The target is the ribosomal silencing factor RsfS from Alphaproteobacteria.

Target sequence: MKNQNKIRELGNKERAIDIKDLVLSCLDRDKAEDVTLIDLEGKADFAHFMVVASGRSTRHVNSLAEKILADIKNEGFGGVGVEGMKEGNWVLIDALDVVIHIFIPEVRENYNIEKMWNFTLPVERTEA

Starting minibinder sequence: SEEEREEIIWREIKELMDEIEELRDRLEENGGELSEEEIKEIEAEINRMLEMLFELMVELIAIQ

This is the structural model for those sequences.
């Protein structure tokens, strides 16, 4: 009875980078569009990275999601959540360290959710 | 109804987004006047709201 993991236990940043690179590579390989990477350090605690991408159709969105899920599983990362695959207009993959949103472009524009995390603080922290 | 639930969640999402933007505007407008401690407090509040927003989005997607 160990399926009640309500507490989000993130891996370290290095593990998150590995997952993020895997996801970005998968999206590039399968020609996802408008891929945006957001480093969540200092912005949120639910993940280390958020990736937002577009697919050209619901079929493409679902295909992208399935391949990401397969790659994550092959790397031994359990506990991955997924929502929205029945319709494929907006799929969310919750890989704990990395959260991935895959949209149809018009849905992405309509919700415009990524702006909430794609935020630059008054004193820039992008470089030393 | 299910449609009302979707509208309620989306309305909550929009209200939360408005609140986050208000806090960000405060950082932008008052950033030079705020102490490091005040900036950290506002950033922490935004972070908490972004976590709530994430949860609301999961809920919205799940019922669509």
């Amino acid at each position: 009875m160990k399926n009640q993991n309500k507490i989000r236990e993130l891996g370290n940043k290095e593990r998150a980078i590995d997952i993020k690179d895997l996801v970005l590579s998968c999206l590039d390989r399968d020609k996802a569009e408008d891929v945006t990477l957001i480093d969540l350090e200092g912005k949120a605690d639910f993940a280390h990275f958020m990736v937002v991408a577009s697919g050209r159709s619901t079929r493409h969105v679902n295909s992208l999601a399935e391949k990401i899920l397969a790659d994550i599983k092959n790397e031994g990362f359990g506990g991955v959540g997924v929502e929205g695959m029945k319709e494929g207009n907006w799929v969310l993959i919750d890989a704990l360290d990395v959260v991935i949103h895959i949209f149809i472009p018009e849905v992405r524009e309509n919700y415009n959710i990524e702006k909430m995390w794609n935020f630059t603080l008054p004193v820039e922290r992008t470089e030393a | 109804s299910e449609e009302e639930r979707e509208e309620i969640i989306w309305r909550e999402i929009k209200e939360l987004m408005d609140e986050i933007e208000e806090l960000r505007d405060r950082l932008e407008e008052n950033g030079g006047e705020l102490s490091e401690e005040e900036i950290k407090e506002i950033e922490a509040e935004i972070n908490r709201m972004l976590e709530m927003l994430f949860e609301l989005m999961v809920e919205l997607i799940a019922i669509q």

All structures and outcomes here come from computational prediction, and none has been confirmed by experiment.

## Mutant 1: position 54

The mutation p.Phe54Tyr adds a hydroxyl to a ring in the binder's second helix that rests against target Phe46 and Val99. Binding is computed to be essentially unaltered, so the starting sequence remains the working design. Tyrosine keeps both contacts, reaches target Leu92 and hydrogen-bonds to target Asp94. The cost of removing water from these polar groups may offset the new bond.

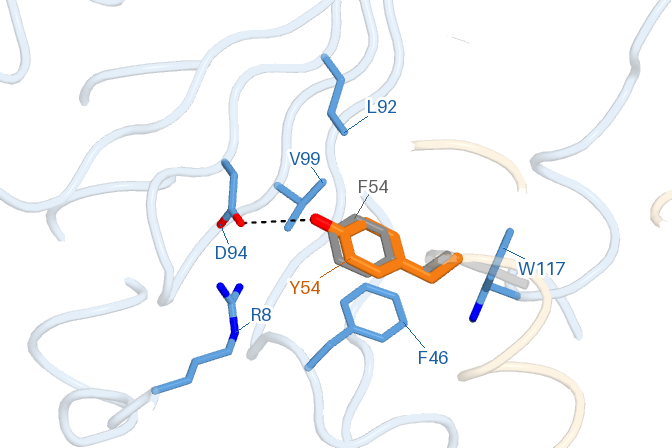
The p.Phe54Tyr site, with the old side chain gray, the new one orange and target residues, including Phe46, Asp94 and Val99, blue. These views use one predicted model apiece and draw its polar contacts as dashes; the description keeps to bonds found in a majority of the models.

## Mutant 2: positions 24, 50 and 61

The combination p.Arg24Phe/p.Leu50Lys/p.Ile61Tyr alters both helices. Arg24 hydrogen-bonds to the backbone of target Met116 and touches Phe119, Leu50 meets target Met116 and Trp117, and Ile61 lies against target Glu83, Trp90 and Leu92. This mutant is expected to bind less avidly than the working design and is set aside. It cannot be placed reliably on the target, so contacts offer no explanation.

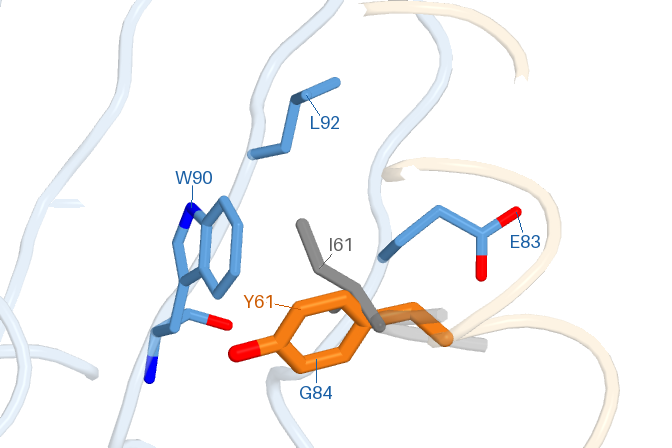
The p.Ile61Tyr site near target Glu83, Trp90 and Leu92, with the mutant superimposed on the earlier design's pose.

## Mutant 3: positions 50, 58 and 61

In p.Leu50Val/p.Val58Thr/p.Ile61Met, second-helix Leu50 and Ile61 change again, along with Val58, which shares target Glu83 and Leu92 with Ile61. Predicted affinity declines, and the working design stays. The binding arrangement is again uncertain, and the loss cannot be assigned to any one mutation.

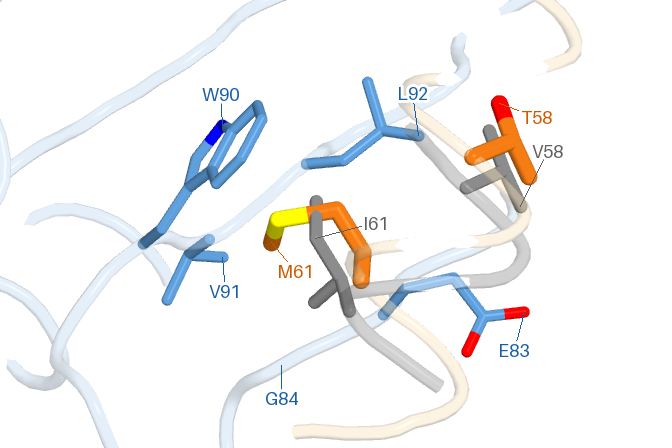
The p.Val58Thr/p.Ile61Met sites beside target Glu83, Trp90 and Leu92.

## Mutant 4: position 61

The mutation p.Ile61Thr puts a smaller, polar residue where isoleucine meets target Glu83, Trp90 and Leu92. This form is predicted to grip the target more tightly and becomes the working design. Threonine retains those neighbours, its backbone hydrogen-bonds to that of target Gly84, and binder Ala62 now touches target Glu83. The helix end may settle more closely, although the new contacts need not be the cause of the gain.

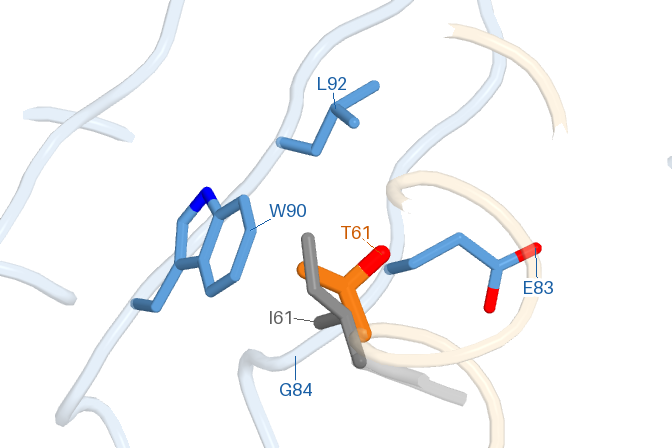
The p.Ile61Thr site with target Glu83, Gly84, Trp90 and Leu92.

## Mutant 5: position 43

The mutation p.Glu43Val replaces a second-helix glutamate that only grazes target Leu121. The prediction points to a probably poorer binder, which is not retained. Valine makes no consistent target contact, and binder Thr61 loses its packing against target Glu83. The local contacts explain little, but valine branches close to the backbone and may destabilize the helix.

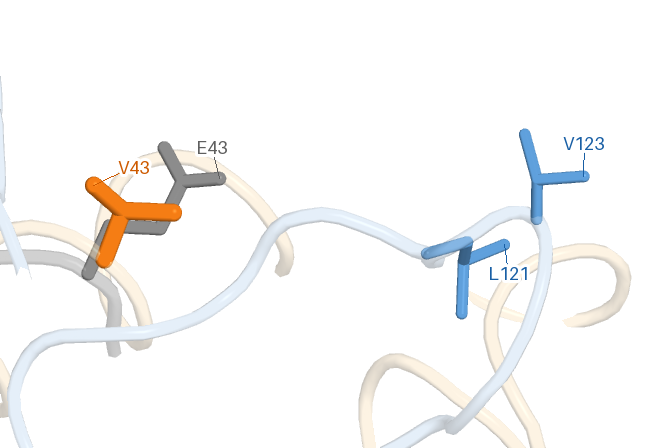
The p.Glu43Val site near target Leu121 and Val123.

## Mutant 6: position 60

Near the end of the second helix, p.Leu60Lys replaces a leucine lying against target Trp90 and Tyr111. The modelled affinity roughly equals that of the working design, which keeps leucine. Lysine hydrogen-bonds to target Tyr111 while binder Gln64 stops doing so, and binder Phe54 gains contact with target Arg8. These exchanges may compensate for the lost leucine packing.

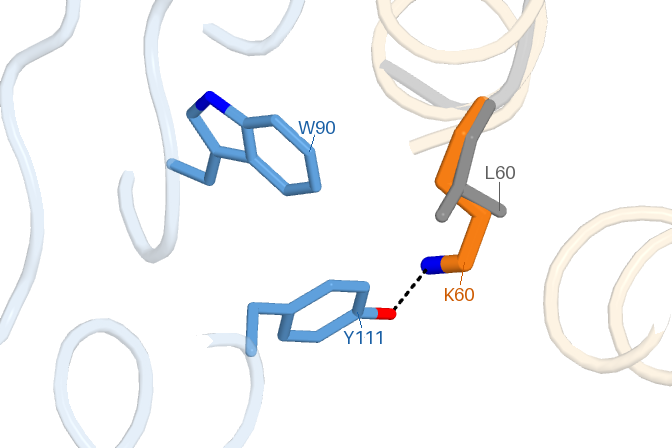
The p.Leu60Lys site beside target Trp90 and Tyr111.

## Mutant 7: positions 54, 57 and 59

The set p.Phe54Tyr/p.Met57Tyr/p.Glu59Asp lies in the second helix. Phe54 contacts target Phe46 and Val99, Met57 nestles among target Trp90, His101, Ile113 and Trp117, and Glu59 has no stable target partner. Weaker binding is computed, and the set is dropped. Tyr54 again bonds to target Asp94, Tyr57 lacks the contact with target His101, and Asp59 brushes target Lys2. Since p.Phe54Tyr alone is neutral in the starting design, suspicion falls on the others, perhaps on a rigid ring occupying a site suited to flexible methionine.

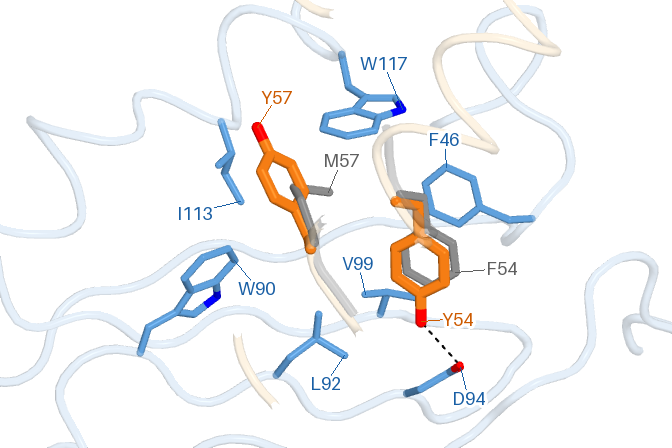
The p.Phe54Tyr/p.Met57Tyr sites among target Phe46, Trp90, Asp94, Ile113 and Trp117.

## Mutant 8: positions 39, 50 and 51

In p.Ile39Arg/p.Leu50Val/p.Glu51Asp, all in the second helix, Ile39 initially touches target Val123 and Leu50 touches target Met116 and Trp117. Glu51 bonds to the backbone of target Asp45 and Phe46, close to the aspartate's like charge. The mutant is expected to bind about as avidly as the working design and is not adopted. Arg39 and Asp51 make only marginal contact, while Val50 meets target Ala44, Phe46 and Trp117. Binder Arg24 loses its bond to the target backbone, but binder Asn47 gains one to target Asp45, so gains and losses may cancel.

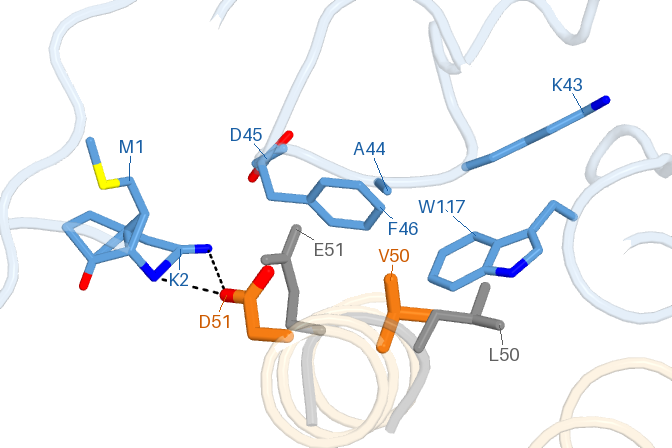
The p.Leu50Val/p.Glu51Asp sites with target Ala44, Asp45, Phe46 and Trp117.

## Mutant 9: position 17

The mutation p.Met17Asn replaces a first-helix methionine that rests on target Met116. Predicted affinity falls, so the working design keeps methionine. Asparagine still reaches that residue, but binder Leu50 loses it and binder Glu51 loses its bond to the target Asp45 backbone. Despite new contacts elsewhere with target Ala44 and Arg8, a short polar side chain probably serves this hydrophobic patch poorly.

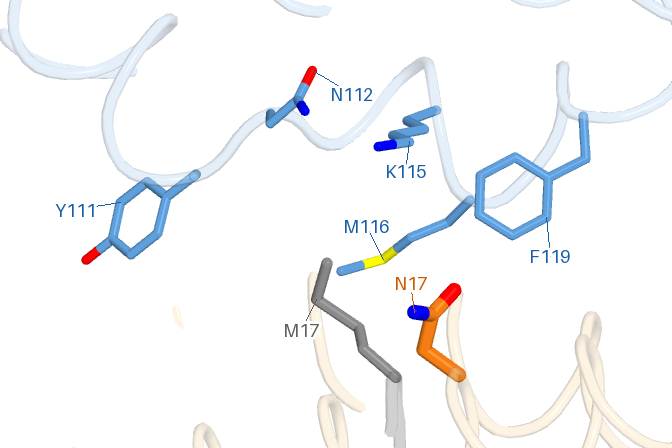
The p.Met17Asn site near target Tyr111, Lys115 and Met116.

## Mutant 10: position 60

With p.Leu60Phe, an aromatic ring replaces the leucine adjoining target Trp90 and Tyr111. This form holds the target more tightly in the prediction and is carried forward. Phenylalanine keeps both partners, binder Trp10 gains target Ile113, and binder Phe54 gains target Arg8, although binder Gln64 loses its bond to target Tyr111. The broader ring plausibly fits its aromatic neighbours better than leucine or lysine does.

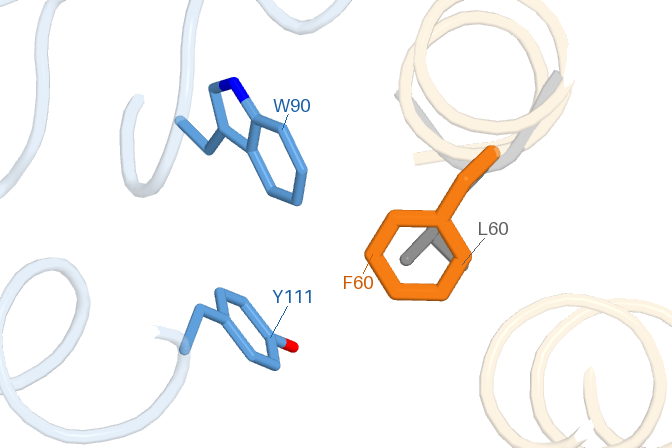
The p.Leu60Phe site beside target Trp90 and Tyr111.

## Mutant 11: position 17

The mutation p.Met17Val substitutes a branched hydrophobic residue for the methionine facing target Met116. The result is predicted to be a far worse binder and is discarded. Valine preserves that contact, but binder Trp10, Glu21 and Thr61 lose their packing against target Ile113, Met116 and Glu83, respectively. Together with the asparagine result, this suggests that methionine's length and flexibility matter, and that hydrophobicity alone is insufficient.

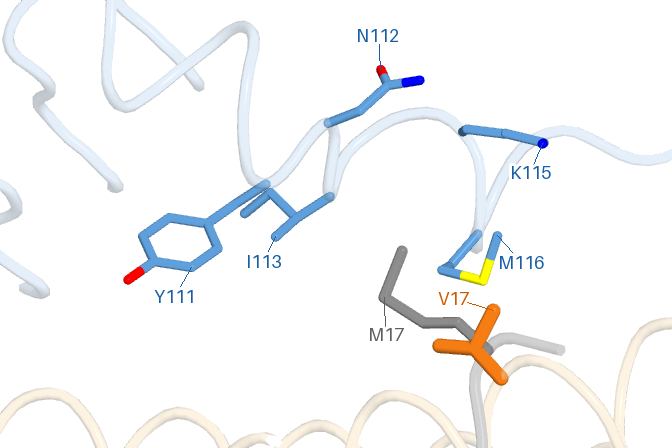
The p.Met17Val site near target Ile113, Lys115 and Met116.

## Mutant 12: position 47

In the second helix, p.Asn47Lys lengthens a residue that scarcely reaches target Lys43. Its computed affinity approximately matches that of the working design, and asparagine stays. Lysine lies along target Lys43 and Ala44 and forms a salt bridge with target Asp45. Competition from water and the cost of ordering a long side chain may leave little net benefit.

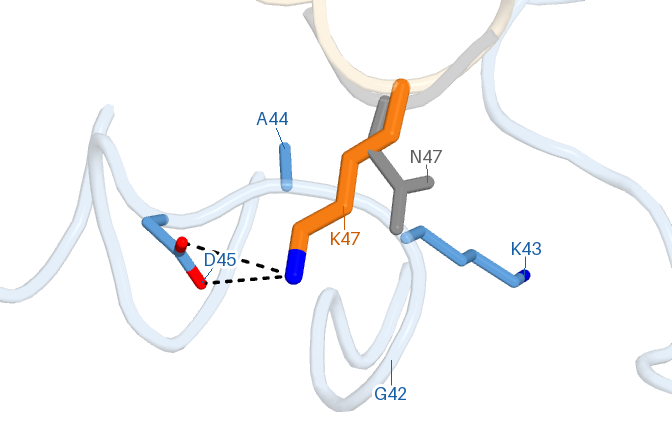
The p.Asn47Lys site with target Lys43, Ala44 and Asp45.

## Mutant 13: position 61

The mutation p.Thr61Leu replaces the threonine that contacts target Glu83, Trp90 and Leu92 and shares a backbone bond with Gly84. Computed binding is about the same, so threonine is retained. Leucine keeps the packing without the bond. Binder Phe54 gains target Leu92, while binder Trp10 and Ala62 lose target Ile113 and Glu83, respectively. The backbone bond thus appears dispensable here, perhaps because hydrophobic packing replaces it.

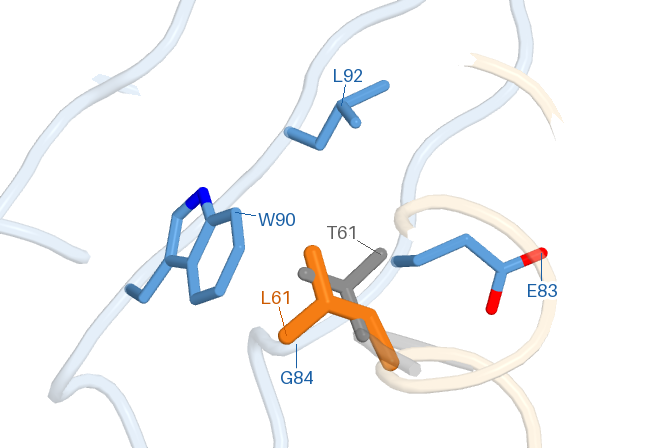
The p.Thr61Leu site with target Glu83, Gly84, Trp90 and Leu92.

## Mutant 14: position 51

The mutation p.Glu51Lys reverses the charge of a residue that touches the acidic target Asp45 and bonds to its backbone. The mutant is expected to bind about as avidly as the working design, which is unchanged. Lysine merely skims target Phe46. Relief of charge repulsion may balance the lost hydrogen bond.

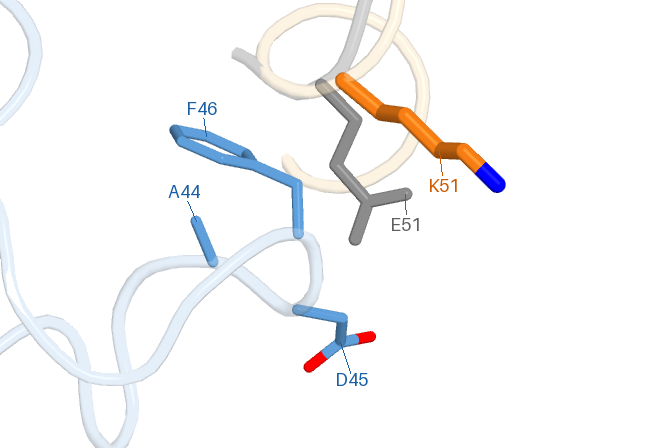
The p.Glu51Lys site near target Asp45 and Phe46.

## Mutant 15: positions 24, 50 and 54

Before p.Arg24Lys/p.Leu50Gly/p.Phe54His, Arg24 bonds to the backbone of target Met116, Leu50 touches target Trp117, and Phe54 meets target Arg8, Phe46 and Val99. Predicted affinity shows no clear departure from the working design, and the set is not kept. Lys24 bonds to the backbone of target Lys115 and touches Phe119, Gly50 makes little contact, and His54 retains target Phe46 and Val99. Binder Asn47 gains contacts with target Ala44 and Asp45, which may offset the missing leucine.

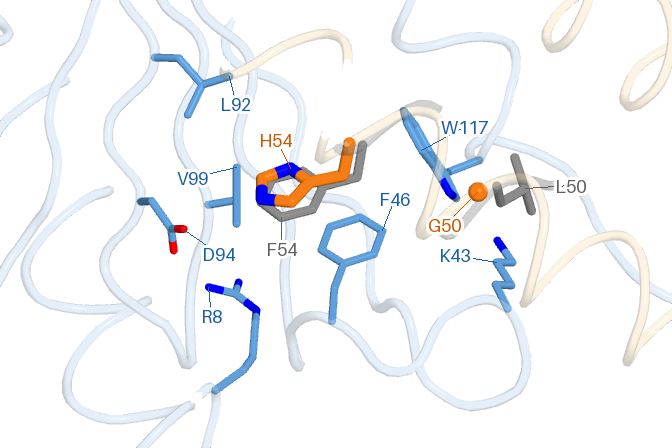
The p.Leu50Gly/p.Phe54His sites among target Arg8, Phe46, Val99 and Trp117.

## Mutant 16: positions 10, 24 and 58

The set p.Trp10Asp/p.Arg24Lys/p.Val58Lys spans both helices. Trp10 rests on target Tyr111 and Ile113, Arg24 bonds to the target Met116 backbone, and Val58 touches target Leu92. The predicted affinity exceeds that of the working design, and all three mutations are adopted. Asp10 hydrogen-bonds to target Tyr111, while Lys24 again engages the target Lys115 backbone and Phe119. Lys58 keeps target Leu92 and forms a salt bridge with Asp94, despite the nearby positive charge of target Arg8. Binder Lys14, Glu21 and Asn47 also gain contacts. The new polar pairings may contribute, but no mutation can be credited alone.

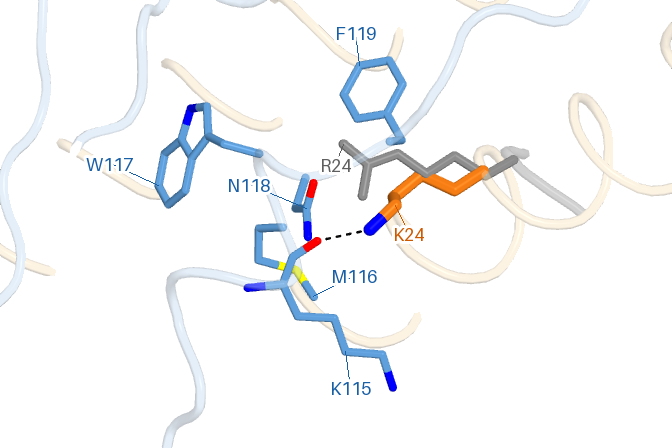
The p.Arg24Lys site beside target Lys115, Met116 and Phe119.

## The resulting design

The best design carries p.Trp10Asp/p.Arg24Lys/p.Val58Lys/p.Leu60Phe/p.Ile61Thr and is predicted to bind far better than the starting design.

Final sequence: SEEEREEIIDREIKELMDEIEELKDRLEENGGELSEEEIKEIEAEINRMLEMLFELMKEFTAIQ

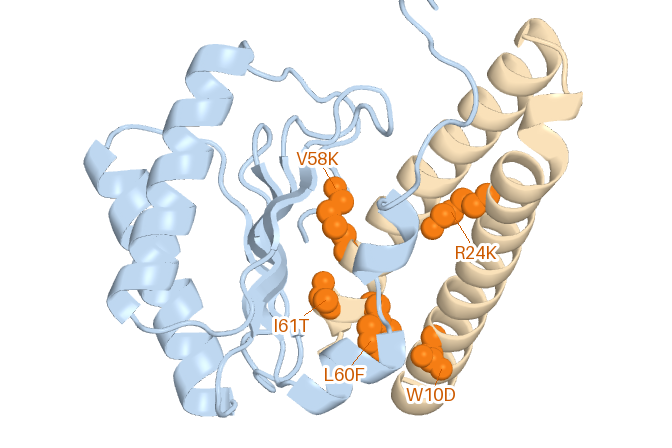
The final complex, with the target pale blue, the binder pale orange and side chains that differ from the start as orange spheres.

The predictions favor a binder whose two helices cover the target's hydrophobic surface. Binder Met17, Ile20, Leu50 and Leu53 gather around target Met116, Met57 sits among target Trp90, Ile113 and Trp117, and Phe54 covers target Phe46 and Val99. Of the residues tried, long, flexible methionine is preferred at binder position 17 and aromatic phenylalanine at 60. Threonine improves on isoleucine at 61, where leucine does about as well as threonine. Position 54 accepts tyrosine, and position 50 tolerates smaller residues in some combinations.

Around this core, the predictions favor, as a group, hydrogen-bonding residues at binder positions 10 and 24 and a lysine at 58 that reaches target Asp94. Lysine at 47 or 51, near target Asp45, brings no predicted advantage. The changes to avoid are shorter residues at 17, especially valine, and valine at 43, with a more tentative caution against a bulky ring in place of binder Met57.